Q: The target is a GGDEF domain-containing protein from Eubacteriales, with this sequence: MTIKDLLEACTKVEVNTAMHSNPLTGLPGNLLIDQEILYRVLNDSPYCIIYFDIDNFKSYNDAYSFQSGDMMLMLLADILKKAASRNEFIGHIGGDDFIVICDYHEAENYCEEVIERFSNRVSSLYHKEDMDRGYIISKNRRGITEDFPIASLSIAGISNRVKAYKDMDAFSADIAKLKKKCKRQNGSYYEIE

The starting design is a 63-residue minibinder: MSEEEFIKRLKKIFFQLHEAKVQYGPPEEILEMTKITMKLFKKPPTDEAVETLKELEERIENN

A model of the two together, with the target as the first chain:
């Protein structure tokens, strides 16, 4: 392999990676995410596939701005990367939805670290008045002024510690159910099944 | 072709494509073939699906 061949290979990798990354965070987008999930499920070596979303993200955007919302997404992306110490795959599905894929079962410490870092850093994205009050004031879906909590994280993970999935349909059904359960909890909450 | 054999051969192709993506990065041709393979996982082994599988196998073997 010549130096020219190596340079061409590196350039092709950079171009293809950029084309399939989220434009805000630079993290792998849905094409790469879907391929990675299917690989882990079919390969069935130890894994934990973890979905992260930001509670009250829409109300934050409505009260502040899209630009402020983008800063919150960048904050979460940075936290997910900094908590990653074992080459976890990190992807950005879209909006406030992120995914982390571990090659091990015991991801509770990762989730707890992400929650702690987010709780500590998210306050910098709010006006002092809102943080002092402990909530923001914005309009609900009916256009009525309402109090909304400071943003928190809903985290749903599925490992193959107990159950091996044979196809993506079963996996998708289980993760959808778990995500709904996690969203019903107050504040930041994680559960791994 | 049986459903079991169809799935087995699809898995082999998918893993081969994933390994190539990891080693050399995701060239557009590899990503295209991977997308096709992922769609076939959702299909029964109809004549059309089996023909597509065989075309993918041939493309990989010839490269």

A: All the structures and binding effects here are computed estimates, which only experiments could confirm.

Q: In the first trial, do Glu19Asp and Lys39Glu give the binder better affinity than the starting design has?

A: Yes, better predicted affinity. Neither position makes steady contact with the target, before or after. Elsewhere, binder Phe14 gains packing against target Gln35, and binder Lys21 forms a salt bridge with target Glu36. The benefit may therefore be indirect, and neither mutation can be credited alone. Both go into the parent, the best design so far, on which each trial builds.

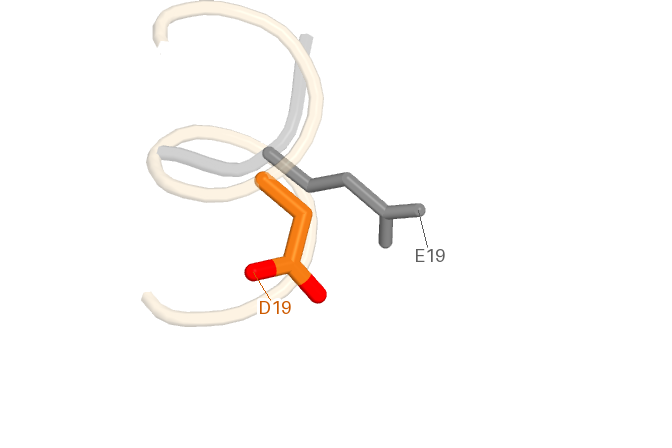
Glu19Asp, with no target residue near enough to draw; close-ups show the old side chain in gray, the new one in orange and any target residues in blue. These views use one predicted model apiece and draw its polar contacts as dashes; some don't hold up in repeat predictions, and the text doesn't count them.

Q: Is the Leu17Phe variant better, worse or the same as the parent for binding?

A: About the same, by prediction. Leucine at this site in helix 1 only grazes target Gln35, and so does phenylalanine, so the ring seems to find nothing extra to grip. The parent keeps Leu17.

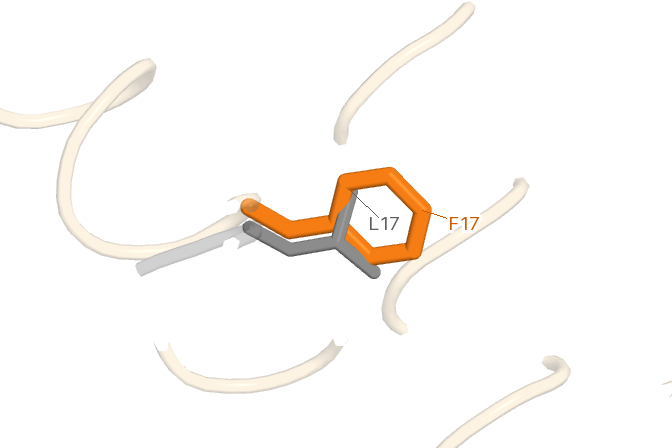
Leu17Phe, with no target residue close enough to be drawn.

Q: Does His18Gln make the binder stickier to the target?

A: No, it is predicted to be less sticky. His18, in helix 1, lies against target Gln35 and Tyr39 and hydrogen bonds to target Glu36. Glutamine keeps only the Tyr39 contact. Binder Phe14 and Lys21 also lose their packing with Gln35, and the Lys21 salt bridge goes. A new contact between binder Tyr24 and target Met1 apparently cannot compensate.

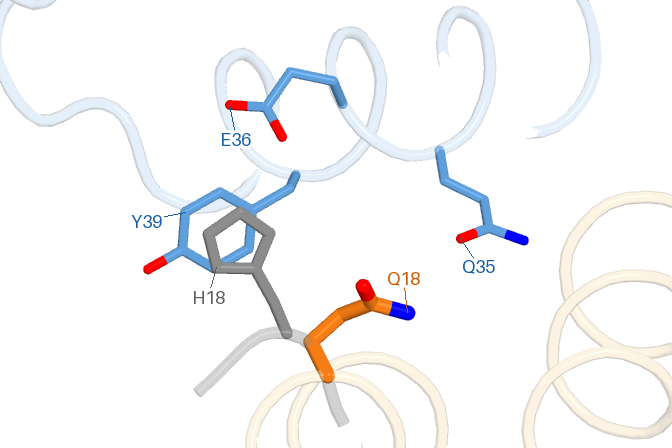
His18Gln beside target Gln35, Glu36 and Tyr39.

Q: What is your best estimate: does His18Ile strengthen, weaken or preserve binding?

A: It weakens it greatly, by this estimate. No reliable bound arrangement emerges, so there are no new contacts to read. Isoleucine has neither a flat ring nor a side-chain donor for the hydrogen bond to target Glu36, which may explain the loss.

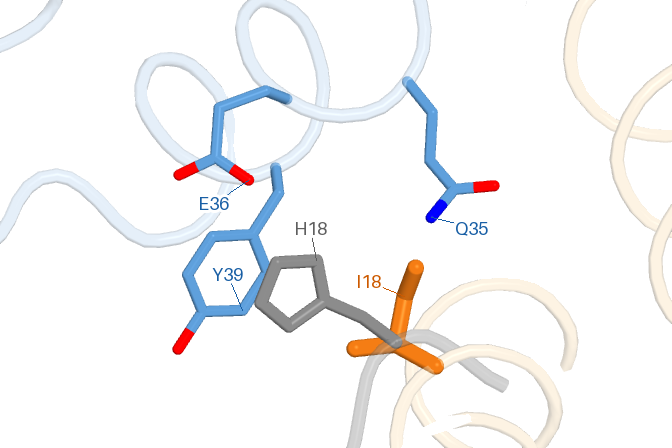
His18Ile with target Gln35, Glu36 and Tyr39.

Q: Where does the variant with Leu17Ala and Tyr24Val stand relative to the parent?

A: Behind it in predicted binding, and its placement on the target is uncertain. In the parent, Leu17 only brushes target Gln35, and Tyr24 only brushes target Val13. Such light contacts do not explain the decline, and the two mutations cannot be separated.

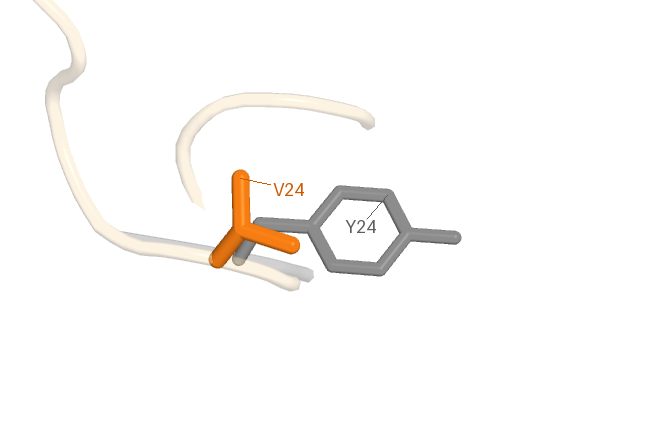
Tyr24Val, with no target residue within drawing range.

Q: Does His18Tyr make this a weaker binder?

A: No, a stronger one in the model. Tyrosine retains the packing with target Gln35 and Tyr39 and the hydrogen bond to Glu36, and now rests against Glu36 as well. A larger ring with a polar tip seems to suit this site, offering a combination that glutamine and isoleucine lack. Tyr18 joins the parent.

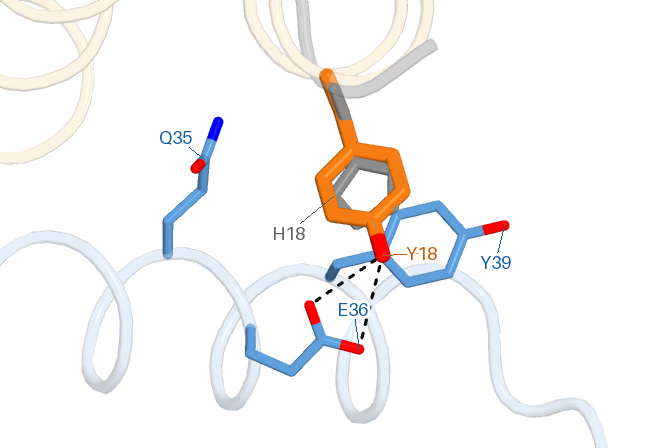
His18Tyr next to target Gln35, Glu36 and Tyr39.

Q: Do Phe15Tyr and Tyr18Arg together give better affinity than the parent has?

A: No, poorer computed affinity. Phe15, in helix 1, contacts target Tyr39, Leu42 and Asn43, whereas tyrosine there reaches only Tyr39. Arg18 still meets target Gln35 and Tyr39 and makes a salt bridge with Glu36, but it brings its positive charge close to target Arg40. Lost packing, repulsion or both could outweigh the salt bridge.

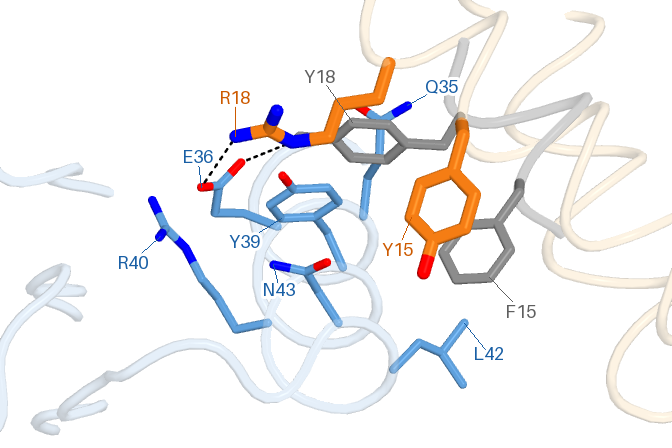
Tyr18Arg and Phe15Tyr among target Gln35, Glu36, Tyr39, Arg40, Leu42 and Asn43.

Q: Is the variant with Phe15Ile and Leu31Thr better, worse or the same for binding?

A: Worse, by prediction. Ile15 trades the ring's packing for a glancing touch on target Asn43. In helix 2, binder Leu31 lies against target His20 and target Leu31, and threonine holds only His20. Binder Lys21 also loses its hydrogen bond to target Gln35, and binder Met38 its contact with target Leu38. Both smaller side chains plausibly cover too little surface, though their shares of the loss are unknown.

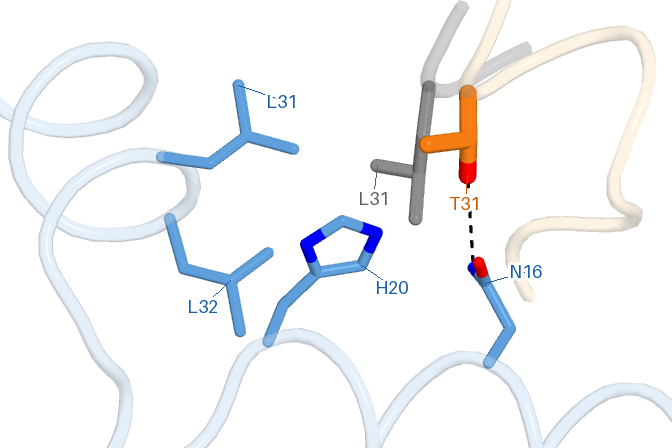
Binder Leu31Thr with target Asn16, His20, Leu31 and Leu32.

Q: Does Met38Arg make the binder stickier?

A: No, it is expected to be far less sticky. Met38 extends from helix 2 onto target Asp34, Gln35 and Leu38, and with arginine the model finds no convincing complex. Although Asp34 might look like a salt-bridge partner, a bulky charged group probably fits poorly where a flexible, nonpolar side chain sits.

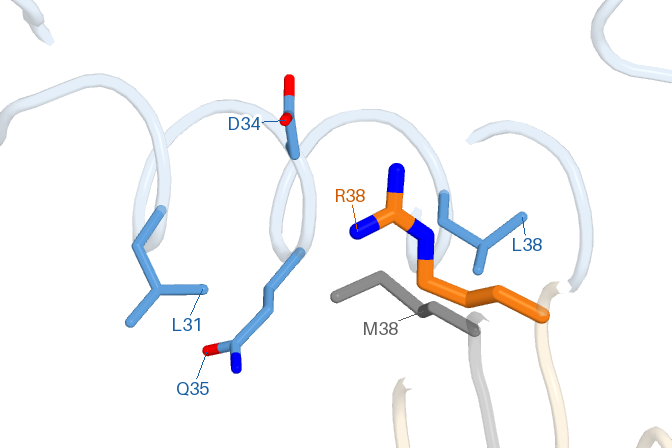
Met38Arg facing target Leu31, Asp34, Gln35 and Leu38.

Q: Would you estimate that Lys21Leu with Leu31Phe strengthens, weakens or preserves binding?

A: The pair weakens it sharply, by this estimate, and leaves the binding mode unresolved. Lys21, in helix 1, both touches and hydrogen bonds to target Gln35, and leucine cannot make that bond. Phenylalanine may also be too bulky for the space beside target His20 and Leu31. Either mutation could be responsible.

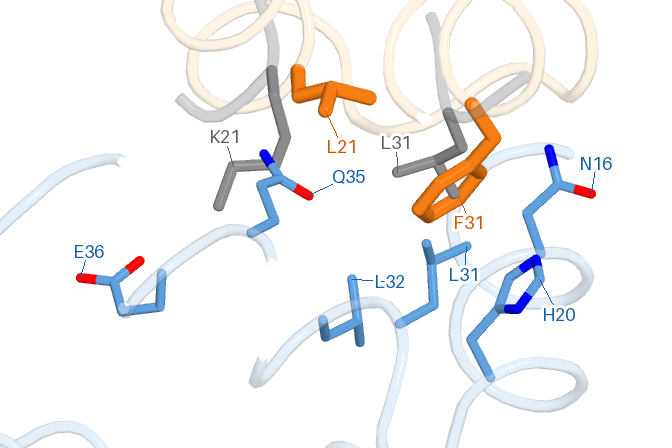
Binder Leu31Phe and Lys21Leu with target Asn16, His20, Leu31, Leu32, Gln35 and Glu36.

Q: Where does the Lys21Tyr variant stand relative to the parent?

A: Ahead of it in predicted binding. Tyrosine gives up the hydrogen bond to target Gln35 but stays against that residue and also reaches target Leu32. The bond is thus apparently dispensable when a broad ring covers the neighbouring nonpolar surface. Tyr21 is carried forward.

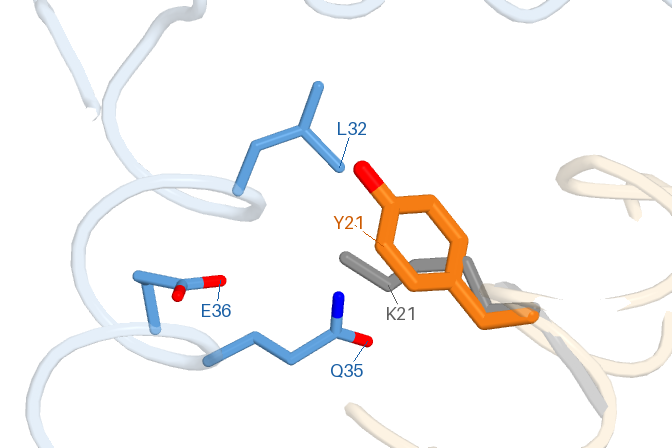
Lys21Tyr beside target Leu32, Gln35 and Glu36.

Q: Does Phe14Leu make this a weaker binder?

A: Yes, much weaker in the prediction, with no dependable docking. From helix 1, Phe14 touches target Gln35, Leu38, Tyr39 and Leu42, spanning successive turns of a helix. Leucine is also hydrophobic, so the size and flat shape of the ring are probably what matter.

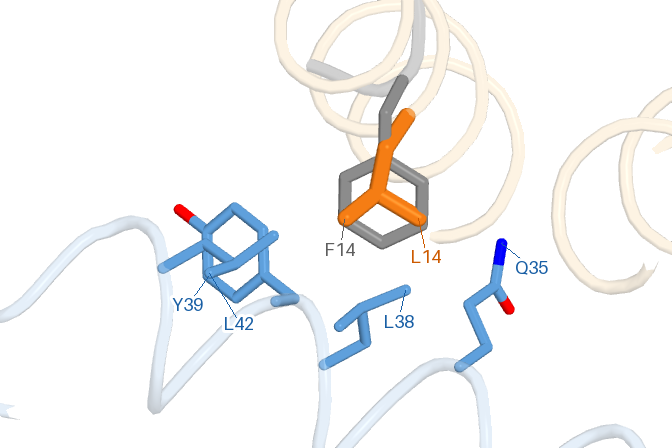
Phe14Leu against target Gln35, Leu38, Tyr39 and Leu42.

Q: Do Met38Ile and Thr52Ile give better affinity than the parent has?

A: No, poorer modelled affinity. Ile38 keeps contact with target Asp34 and Gln35 but misses Leu38, perhaps because the branched side chain lacks methionine's reach. Position 52, in helix 3, has no lasting target contact either way. That points toward position 38, although this trial does not isolate it. Neither mutation is kept.

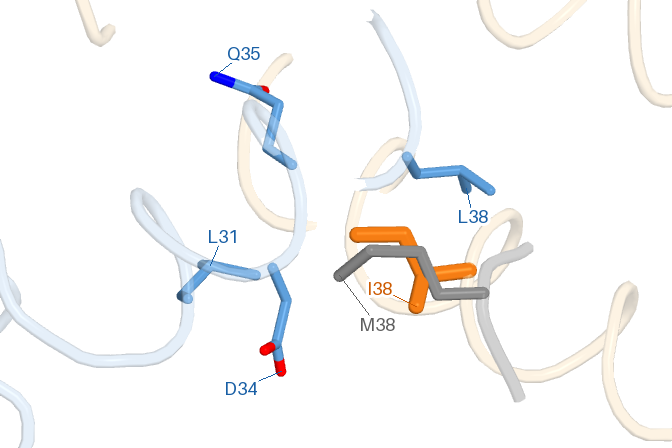
Met38Ile with target Leu31, Asp34, Gln35 and Leu38.

Q: Is the Tyr21Leu variant better, worse or the same as the parent?

A: Far worse for predicted binding, and the binder cannot be placed with confidence. Leucine presumably cannot reproduce the way tyrosine lies across target Leu32 and Gln35. Lysine and tyrosine both support an interface here, which suggests that reach, perhaps with a polar end, counts for more than hydrophobicity alone.

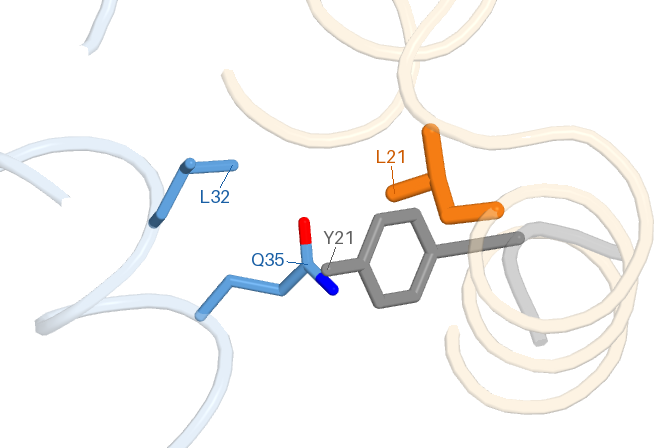
Tyr21Leu next to target Leu32 and Gln35.

Q: Does Lys35Ala make the binder stickier?

A: No, about equally sticky, as computed. Lys35, in helix 2, leans on target Leu31, which alanine hardly reaches. That contact seems to contribute little, and the parent stays as it is.

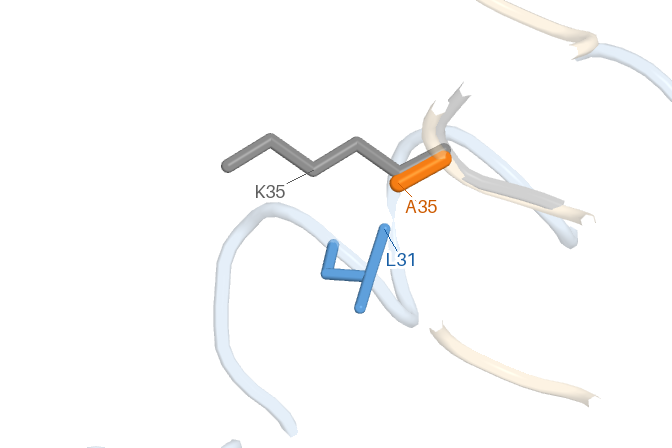
Lys35Ala beside target Leu31.

Q: By your best estimate, do Thr34His and Met38Thr strengthen, weaken or preserve binding?

A: They weaken it severely, by this estimate, and no trustworthy complex remains. In the parent, both helix 2 residues meet target Gln35, and Met38 also covers target Asp34 and Leu38. Histidine could crowd Gln35 while the short threonine leaves a gap, but the two effects cannot be told apart.

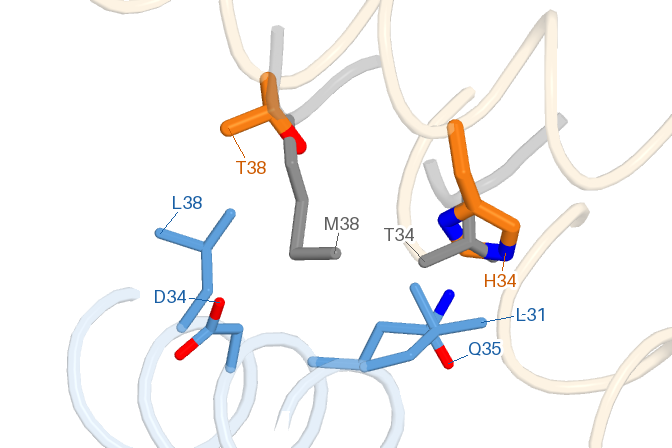
Met38Thr and Thr34His with target Leu31, Asp34, Gln35 and Leu38.

Q: Where does the variant with Pro26Ala and Thr52Ile stand relative to the parent?

A: Ahead, according to the prediction. Pro26, in a binder loop, makes a backbone hydrogen bond to target Asn16, while alanine only skims that residue. Position 52 again makes no steady contact. The contacts do not explain the gain, and neither mutation is tried alone. Both enter the parent.

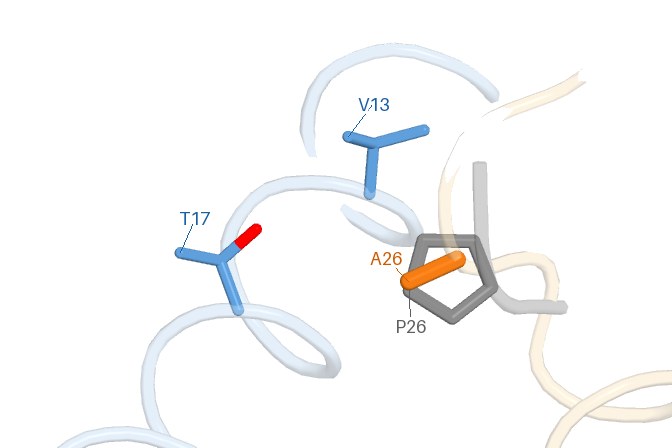
Pro26Ala near target Val13 and Thr17.

Q: Do Tyr21Pro and Ala26Ser make this a weaker binder?

A: Yes, weaker in the model. Pro21 loses the packing with target Leu32 and Gln35, and Ser26 loses the faint touch on target Asn16. The binder shifts, and its Leu31 comes away from target Leu32. Proline removes the aromatic ring and may distort helix 1, a likely cause, though serine could contribute. The parent is unchanged.

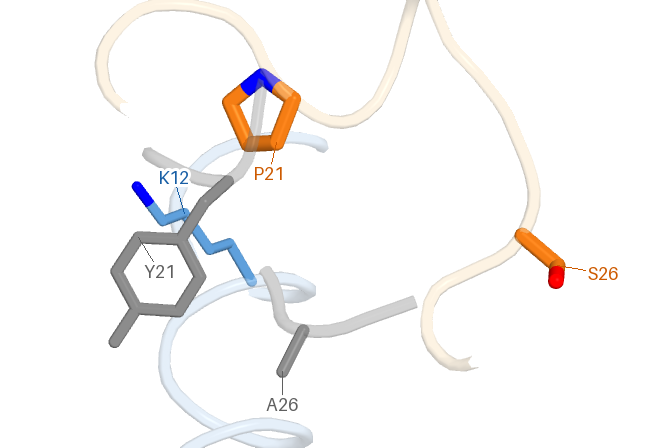
Tyr21Pro and Ala26Ser near target Lys12, with the old binder laid onto the new pose.

Q: Which design is the best overall?

A: The one carrying His18Tyr, Glu19Asp, Lys21Tyr, Pro26Ala, Lys39Glu and Thr52Ile. It is predicted to bind far better than the starting design, with a confidently modelled interface.

Its sequence is: MSEEEFIKRLKKIFFQLYDAYVQYGAPEEILEMTKITMELFKKPPTDEAVEILKELEERIENN

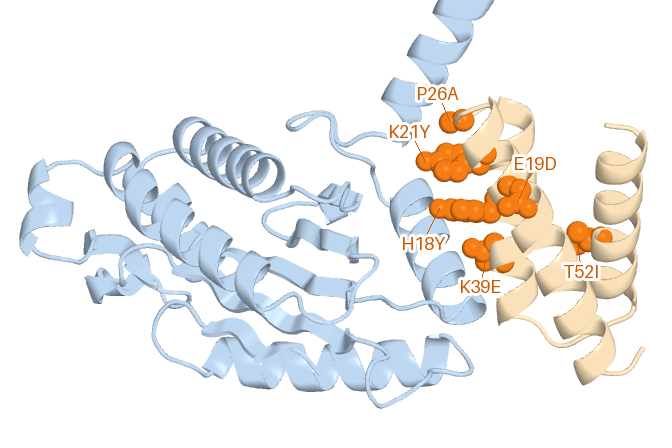
The final complex, with the target in pale blue, the binder in pale orange and the side chains that differ from the start as orange spheres.

Q: What does this target want from a binder?

A: The predictions favor two helices covering the target's helical surface from Leu31 to Asn43, with aromatic side chains along helix 1. Binder Phe14 lies over target Gln35, Leu38, Tyr39 and Leu42, and binder Phe15 continues the cover to Asn43. Position 18 does best with a ring that can hydrogen bond to target Glu36, and position 21 with one that spans target Leu32 and Gln35. Tyrosine leads the residues tried at both.

On helix 2, they favor a long, flexible, uncharged Met38 that reaches target Leu38. Binder Leu31, against target His20 and Leu32, and binder Thr34, against target Gln35, look worth keeping, though that evidence comes from paired mutations. Binder Lys11, Glu28 and Phe41 add contacts whose importance is untested, while Leu17 tolerates phenylalanine and Lys35 tolerates alanine.

The predictions argue against replacing the interface rings with aliphatic side chains, shortening Met38 or giving that position a positive charge, and putting proline at position 21. They also suggest caution with arginine at position 18, where pairing with target Glu36 brings it close to target Arg40.